# Shaping a nanobody against rubrerythrin

Target, rubrerythrin from Bacteroidales: MTHLSVSEERRNGVSQRGKYREELLRSQQGELDAVLMYQRLAKVVKTDKEREAFLQLAKEEGRHASVFHAYTQKALKPKKTMARIMPILYCLLGKKRLYKMIAKGEYDAAVGYEHLIADFPEVESVKNDEKRHGDIVSGLL

Starting nanobody: QVQLVESGGGLVQAEGSLRLSCLVSGDISGSNVLGWYRQAPGKQREFVARITSDGNTLYADSVRGRFTISKDNSKKTLYLQMGSLQPEDTAVYYCRLFDDEIYWGQGTQVTVSS

Structure prediction before any mutation:
Amino acid sequence: MTHLSVSEERRNGVSQRGKYREELLRSQQGELDAVLMYQRLAKVVKTDKEREAFLQLAKEEGRHASVFHAYTQKALKPKKTMARIMPILYCLLGKKRLYKMIAKGEYDAAVGYEHLIADFPEVESVKNDEKRHGDIVSGLL
Amino acid sequence: QVQLVESGGGLVQAEGSLRLSCLVSGDISGSNVLGWYRQAPGKQREFVARITSDGNTLYADSVRGRFTISKDNSKKTLYLQMGSLQPEDTAVYYCRLFDDEIYWGQGTQVTVSS
């Protein structure tokens, strides 16, 4: 394993202090926002199967937020933006297009978390769950 | 200036026990995460355990039930109590601090003989 000293990091010109923390905070925020998004979707979908699936996803996104919170140790407030937009998108796009967009977002999140796993190993379970979430949402079509 | 100094490594027979210590010096925030990683010869570094500032622990599957991570805030010391040691636990063990940045100790060798 290669070890870098603090002084070597500071000599690279631009401060690297807080780079992981900033990314972990963004990830925590995204997971919290997804909780509200899935809770709102559960209220507008037409079948019990869809409602139960989105409520399950909301619960799991909350657990993912806790994984990032273990490192950031900051309480964040979920933003309501996506939750407020989702019923509108459901009406405008229909469920086929919307669920494909949501599934793509889940798969993209899984890819985006890959580079964190070496330094934050419990993120691997979050990545694997995001892949499964994409499969779940796709399977509702 | 943050520094991490490990101690407590050594040679031990299989099924034996060791306790590793890591002295943390310097100014660190109250929202830090301390942990242990290890690197066996010819292998990549792997996670062993970590403890958050509020005391929550996580263990790698390979050590759960055998190793215990703990800390003593008054002594600024992180511990790893290793029990039921096996030859596959042979590695250099590194203390790690996450406090906005990642800080590593220099490592301490643990060798488990059969």

The site is mostly helical. Target Tyr20, Leu24, Ala70, Tyr71 and Pro121, with the loop residue Phe120, offer aromatic and nonpolar surface. Target Arg17 and Arg21 supply positive charge, Asp119 and Glu122 negative charge, and Gln73 a polar amide. The nanobody meets them through its binding loops, CDR1 to CDR3, and part of its framework.

Numbering is sequential along each chain rather than by an antibody scheme. Every structure, gain and loss described here is computed, not measured. The starting nanobody is the first running best.

## CDR2 and target Glu122

Design 1. What follows from R50T, D54I and L58F, all in CDR2?

Result: Predicted binding is reduced. Binder Arg50 forms a salt bridge with target Glu122, binder Leu58 rests against that glutamate, and binder Asp54 only grazes target Gln73. Threonine cannot keep the charge pair, which may contribute, but the variant has no reliable pose to confirm this.

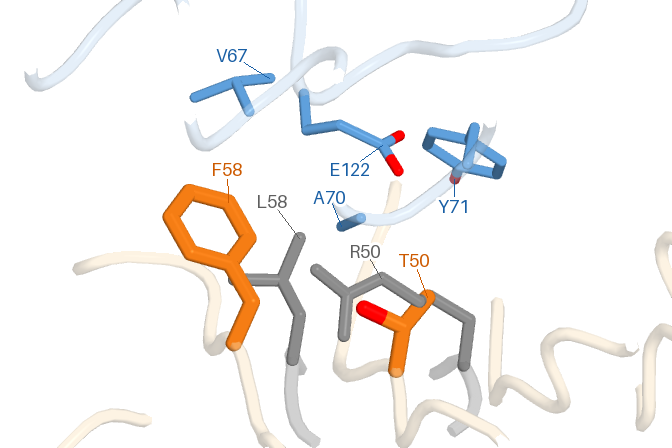
R50T and L58F near target Ala70, Tyr71 and Glu122, with old side chains gray, new ones orange and target residues blue. These views use one predicted model apiece and draw its polar contacts as dashes; the description keeps to bonds found in a majority of the models.

## CDR1, CDR3 and the aromatic surface

Design 2. How does the nanobody fare with V33F in CDR1 and D99Y and I102P in CDR3?

Result: It is predicted to bind worse. In the running best, binder Val33 lies against target Tyr71, Ile102 against target Tyr20 and Asp119, and Asp99 hardly reaches target Arg17. The replacements add bulk and restrict the backbone, but their placement is uncertain, leaving the loss unexplained.

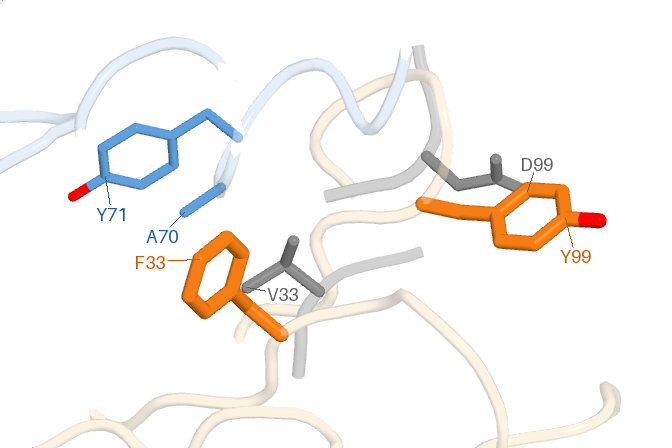
V33F and D99Y with target Ala70 and Tyr71.

Design 3. What is the effect of S31I and V33I in CDR1 with E101D in CDR3?

Result: Predicted binding is greatly reduced. Binder Ser31 and Val33 touch target Gln73 and Tyr71 respectively, while binder Glu101 hydrogen-bonds to the backbone of target Arg17. The shorter aspartate might miss that bond, or the isoleucines might fit poorly. No dependable structure separates these possibilities.

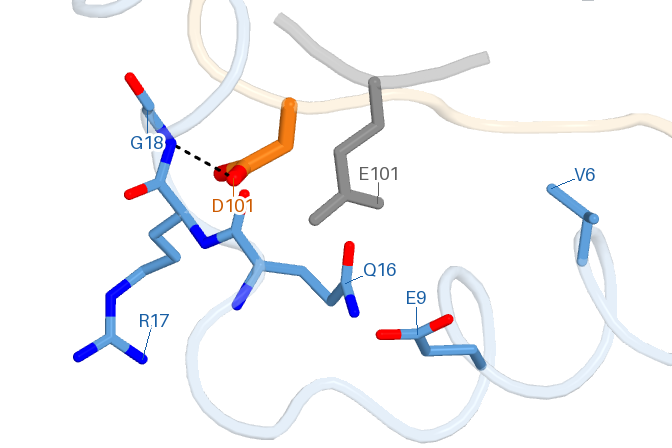
E101D with target Gln16, Arg17 and Gly18.

Design 4. Suppose R50H in CDR2 accompanies D100Q and I102K in CDR3. What happens?

Result: This design is predicted to bind much worse, with no settled pose. Binder Arg50 pairs with target Glu122, and binder Asp100 with target Arg21. Glutamine and a mostly neutral histidine would probably forfeit those salt bridges, while lysine puts a charge where binder Ile102 meets target Tyr20.

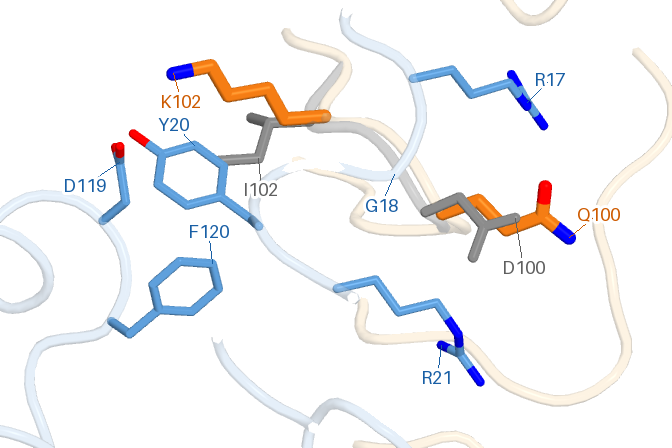
I102K and D100Q, overlaid on the earlier pose, with target Tyr20, Arg21 and Asp119.

Design 5. How do T52L in CDR2 and F98L and E101N in CDR3 compare with the running best?

Result: Predicted binding is sharply reduced, so the starting nanobody stays. Binder Phe98 nestles among target Tyr20, Leu24, Tyr71 and Phe120, a patch leucine may fill less well. However, binder Thr52, against target Ala70, and Glu101, against target Arg17, change too, and the new contacts are uncertain.

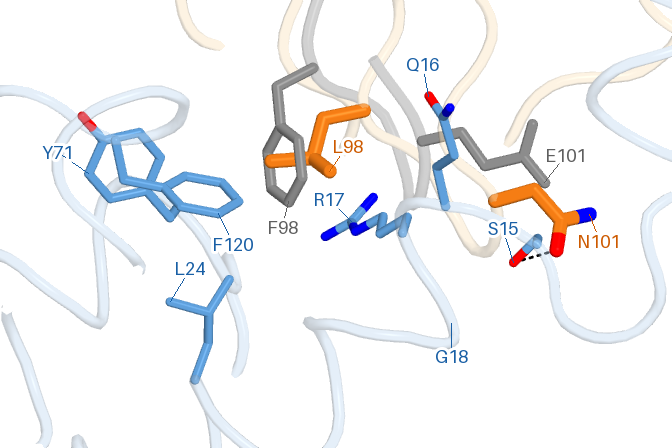
F98L and E101N with target Arg17, Leu24, Tyr71 and Phe120.

Design 6. What do R96K, F98Y and D99Y do together in CDR3?

Result: Predicted binding is greatly improved, and this becomes the running best. Binder Lys96 keeps arginine's hydrogen bond to the backbone of target Asp119. Binder Tyr98 still packs against target Leu24, Tyr71 and Phe120, trades Tyr20 for Gly18, and hydrogen-bonds to the backbone of target Lys19. Binder Tyr99 lies along target Arg17, which aspartate scarcely reached, and bonds backbone to backbone with target Gly18.

The nanobody also shifts. Its framework Tyr37 gains hydrogen bonds to target Tyr71 and Glu122 and touches Pro121. Binder Arg50 loses its salt bridge, and binder Ser31 and Ser53 lose their hold on target Gln73. The new contacts apparently outweigh the old, though no single replacement can take the credit.

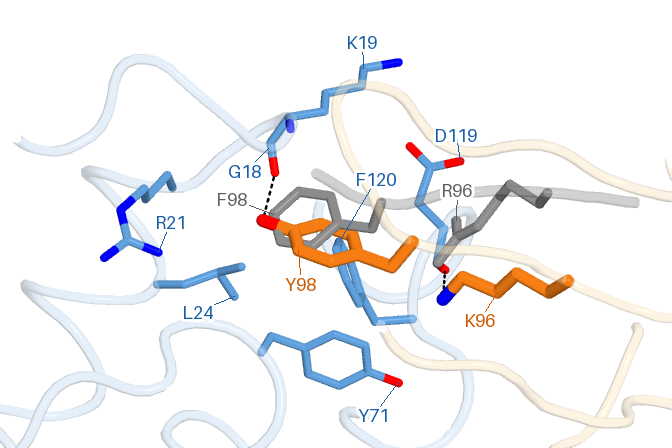
F98Y and R96K with target Lys19, Leu24, Tyr71, Asp119 and Phe120.

## The loops facing target Arg17 and Tyr71

Design 7. What comes of adding S31A and V33F in CDR1 and E101Y in CDR3?

Result: The variant is predicted to bind much worse and cannot be placed reliably. Binder Ser31 only brushes target Arg17 and Gln73, as Glu101 does target Lys19. Binder Val33 sits against target Tyr71, so a poorly suited phenylalanine is one possible cause.

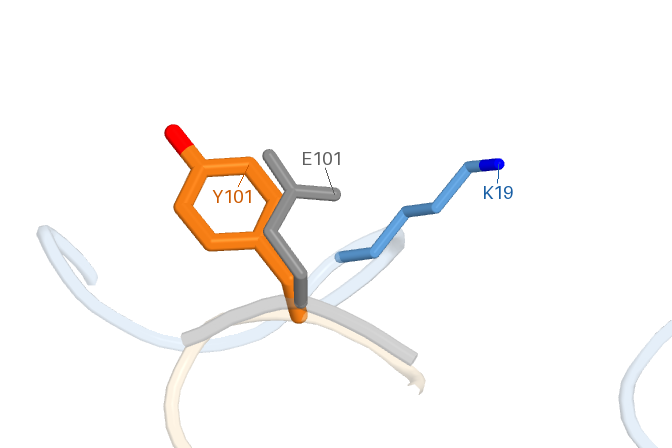
E101Y, overlaid on the earlier pose, with target Lys19.

Design 8. How does CDR3 respond to Y99G and D100F?

Result: Predicted binding is strongly reduced. Glycine removes the binder's Tyr99 ring from target Arg17 and may loosen the backbone that bonds to target Gly18. Binder Asp100 makes only glancing contact, and phenylalanine's position is unclear in the absence of a trustworthy pose.

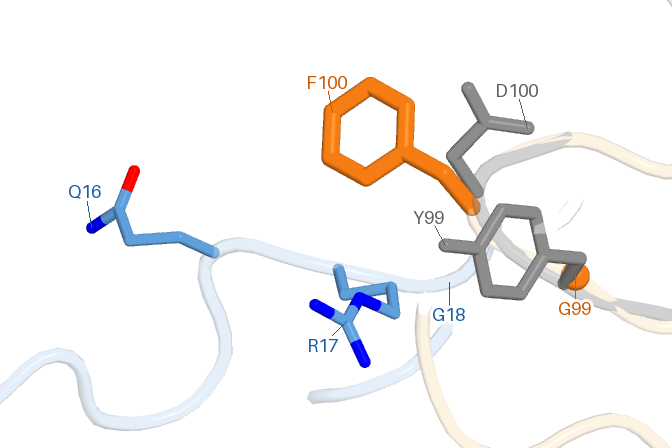
D100F and Y99G, overlaid on the earlier pose, with target Gln16, Arg17 and Gly18.

Design 9. What about S31T in CDR1 with Y98D and Y99F in CDR3?

Result: Again predicted binding is greatly reduced, and no clear pose emerges. Aspartate at binder position 98 would put a small, charged group against target Leu24, Tyr71 and Phe120. Shedding water there is costly, making it a plausible culprit, although the milder replacements are not tested separately.

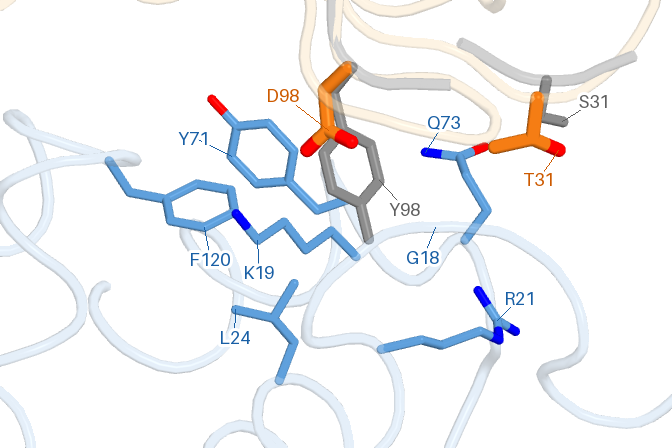
Y98D and S31T, overlaid on the earlier pose, with target Leu24, Tyr71, Gln73 and Phe120.

Design 10. Where do V33Y in CDR1 and E101Y and I102P in CDR3 lead?

Result: The design is predicted to bind better and becomes the running best. Binder Tyr33 extends valine's packing on target Tyr71 to Ala70, and hydrogen-bonds to target Tyr71 and Glu122. Binder Tyr101, replacing a barely engaged glutamate, rests against target Gln16 and Arg17 and hydrogen-bonds to Gln16. Binder Pro102 keeps isoleucine's contacts with target Tyr20, Asp119 and Phe120, but not Lys19.

As the pose adjusts, binder Asn32 engages target Tyr71 and Gln73, binder Arg45 takes over from Phe47 against target Pro121, and binder Tyr98 leaves target Gly18 and Lys19. I102P and E101Y each appeared earlier in a losing design containing V33F. This suggests that the hydroxyl of Tyr33 matters, although those designs differ elsewhere too.

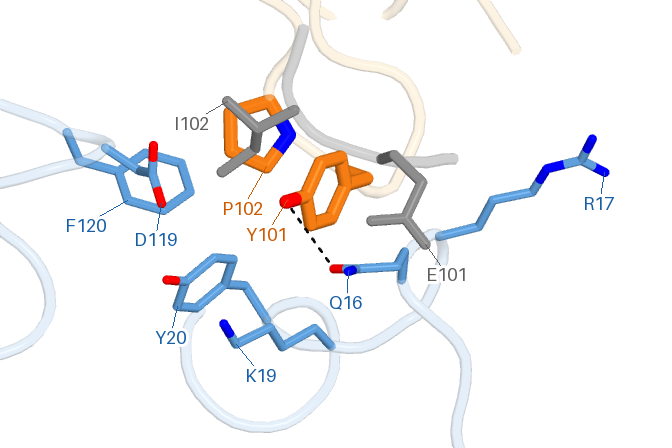
I102P and E101Y with target Gln16, Arg17, Tyr20, Asp119 and Phe120.

Design 11. What happens with Y33A in CDR1 and Y101W and Y103G in CDR3?

Result: Predicted binding is greatly reduced, with the pose unresolved. Alanine cannot reproduce binder Tyr33's hydrogen bonds to target Tyr71 and Glu122. Tryptophan may also fit less well beside target Gln16, and although binder Tyr103 merely skims target Arg17, glycine could destabilize the loop.

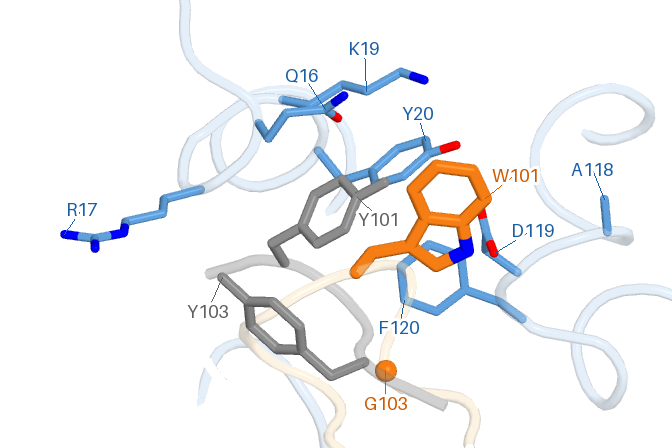
Y101W and Y103G, overlaid on the earlier pose, with target Gln16, Arg17 and Tyr20.

## Around target Gln73 and Phe120

Design 12. How does S53R in CDR2 fare alongside Y98D in CDR3?

Result: The design is predicted to bind much worse. In the running best, binder Ser53 again hydrogen-bonds to target Gln73, where arginine may be too long. No firm pose is available, but both designs containing Y98D suffer, consistent with target Leu24, Tyr71 and Phe120 disfavoring a charge.

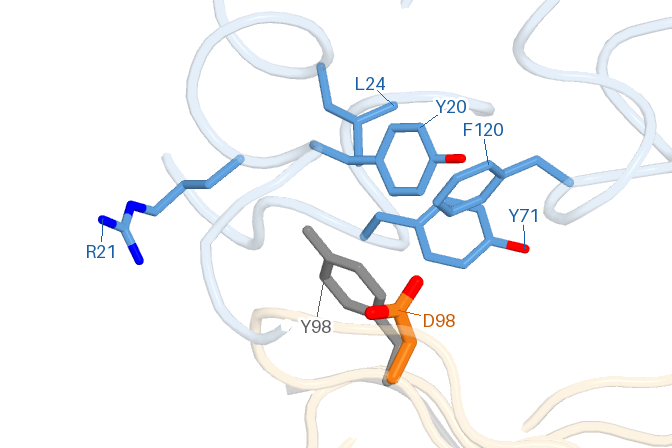
Y98D, overlaid on the earlier pose, with target Leu24, Tyr71 and Phe120.

Design 13. What follows from one replacement per loop: Y33L, S53R and P102F?

Result: Predicted binding is much reduced. Leucine lacks binder Tyr33's ring and hydroxyl, arginine adds bulk by target Gln73, and phenylalanine may crowd the space where binder Pro102 meets target Tyr20, Asp119 and Phe120. Without a credible pose, these remain inferences.

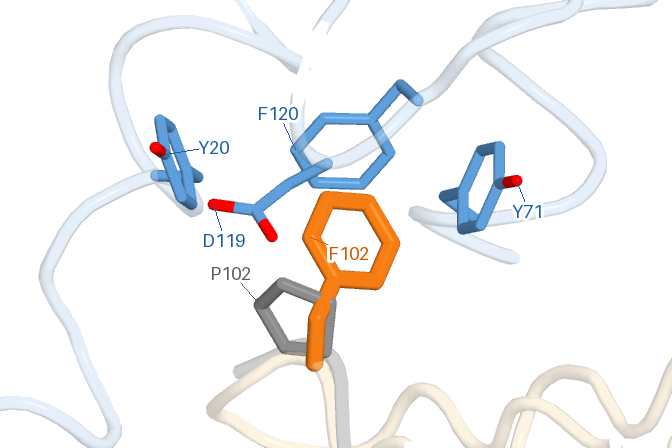
P102F, overlaid on the earlier pose, with target Tyr20, Asp119 and Phe120.

Design 14. What is the effect of Y101H and P102M in CDR3?

Result: There is a large reduction in predicted binding, and the new contacts are uncertain. Histidine offers less surface than binder Tyr101 to target Gln16 and Arg17. Methionine stays nonpolar beside target Phe120 but gives up proline's rigidity, which may help shape this loop.

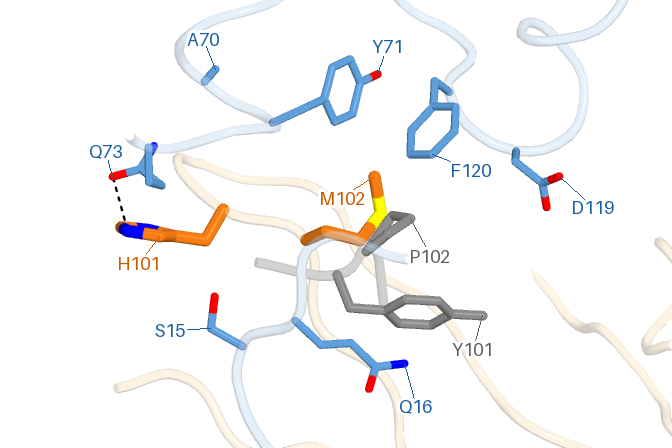
P102M and Y101H with target Gln16, Tyr71, Asp119 and Phe120.

Design 15. What comes of S31A in CDR1 and S53V in CDR2?

Result: Predicted binding is improved, and both replacements join the running best. Binder position 31 makes no lasting target contact as serine or alanine. Binder Val53 exchanges serine's hydrogen bond to target Gln73 for packing against it. A compact nonpolar group may suit that spot, though Ala31 could contribute indirectly.

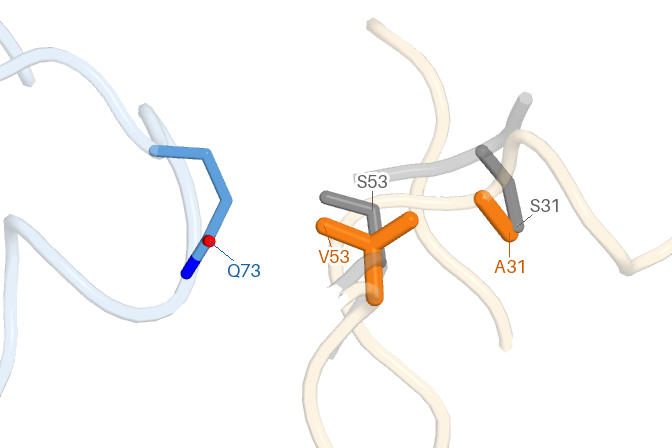
S53V and S31A with target Gln73.

Design 16. How does the nanobody fare with Y33M in CDR1 and Y98W and P102R in CDR3?

Result: It is predicted to bind much worse, with no convincing pose. Methionine cannot supply binder Tyr33's hydroxyl, tryptophan may overfill the patch at target Leu24, and arginine brings a long, charged chain toward target Tyr20 and Phe120. Their separate effects are unknown.

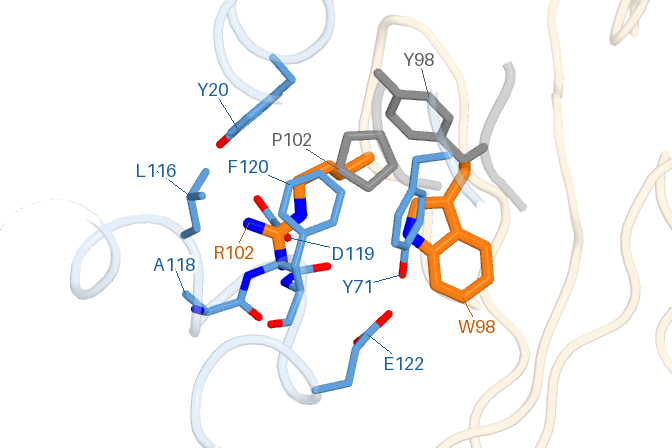
Y98W and P102R, overlaid on the earlier pose, with target Tyr20, Tyr71, Asp119 and Phe120.

## The whole interface

Design 15 is the best overall and is predicted to bind much better than the start. It carries S31A, V33Y, S53V, R96K, F98Y, D99Y, E101Y and I102P.

Final nanobody: QVQLVESGGGLVQAEGSLRLSCLVSGDISGANYLGWYRQAPGKQREFVARITVDGNTLYADSVRGRFTISKDNSKKTLYLQMGSLQPEDTAVYYCKLYYDYPYWGQGTQVTVSS

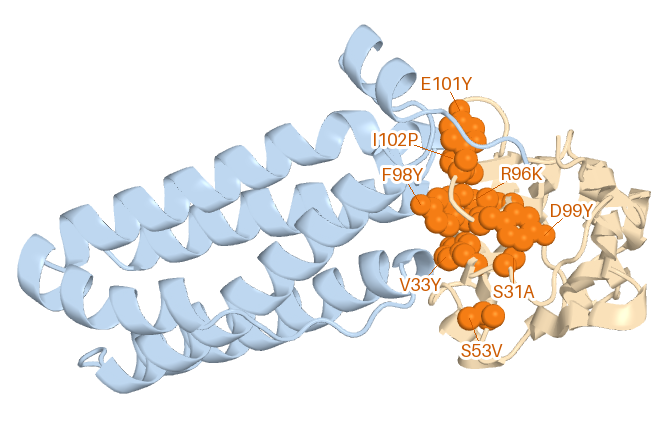
The final complex, with the target pale blue, the binder pale orange and side chains that differ from the start as orange spheres.

The predictions favor binder side chains that combine packing with hydrogen bonding around target Tyr71 and Glu122, as Tyr33 and framework Tyr37 do. They also favor a tyrosine-sized ring at binder position 98, against target Leu24, Tyr71 and Phe120.

Around this core, the favored binder has Lys96 and Trp104 hydrogen-bonding to target Asp119, a compact Pro102 against target Tyr20 and Phe120, and a small, nonpolar Val53 beside target Gln73. Tyrosines at binder positions 99 and 101 accompany gains, but their contacts vary: in the final model, Tyr101 rests on target Tyr20 and Tyr99 is not among the main contacts.

The predictions disfavor designs that put a charge at binder position 98, remove the tyrosine at 33, place long or bulky side chains at 102, or introduce glycine into CDR3. Each of these lessons comes from combined replacements, so it may depend on the surrounding sequence.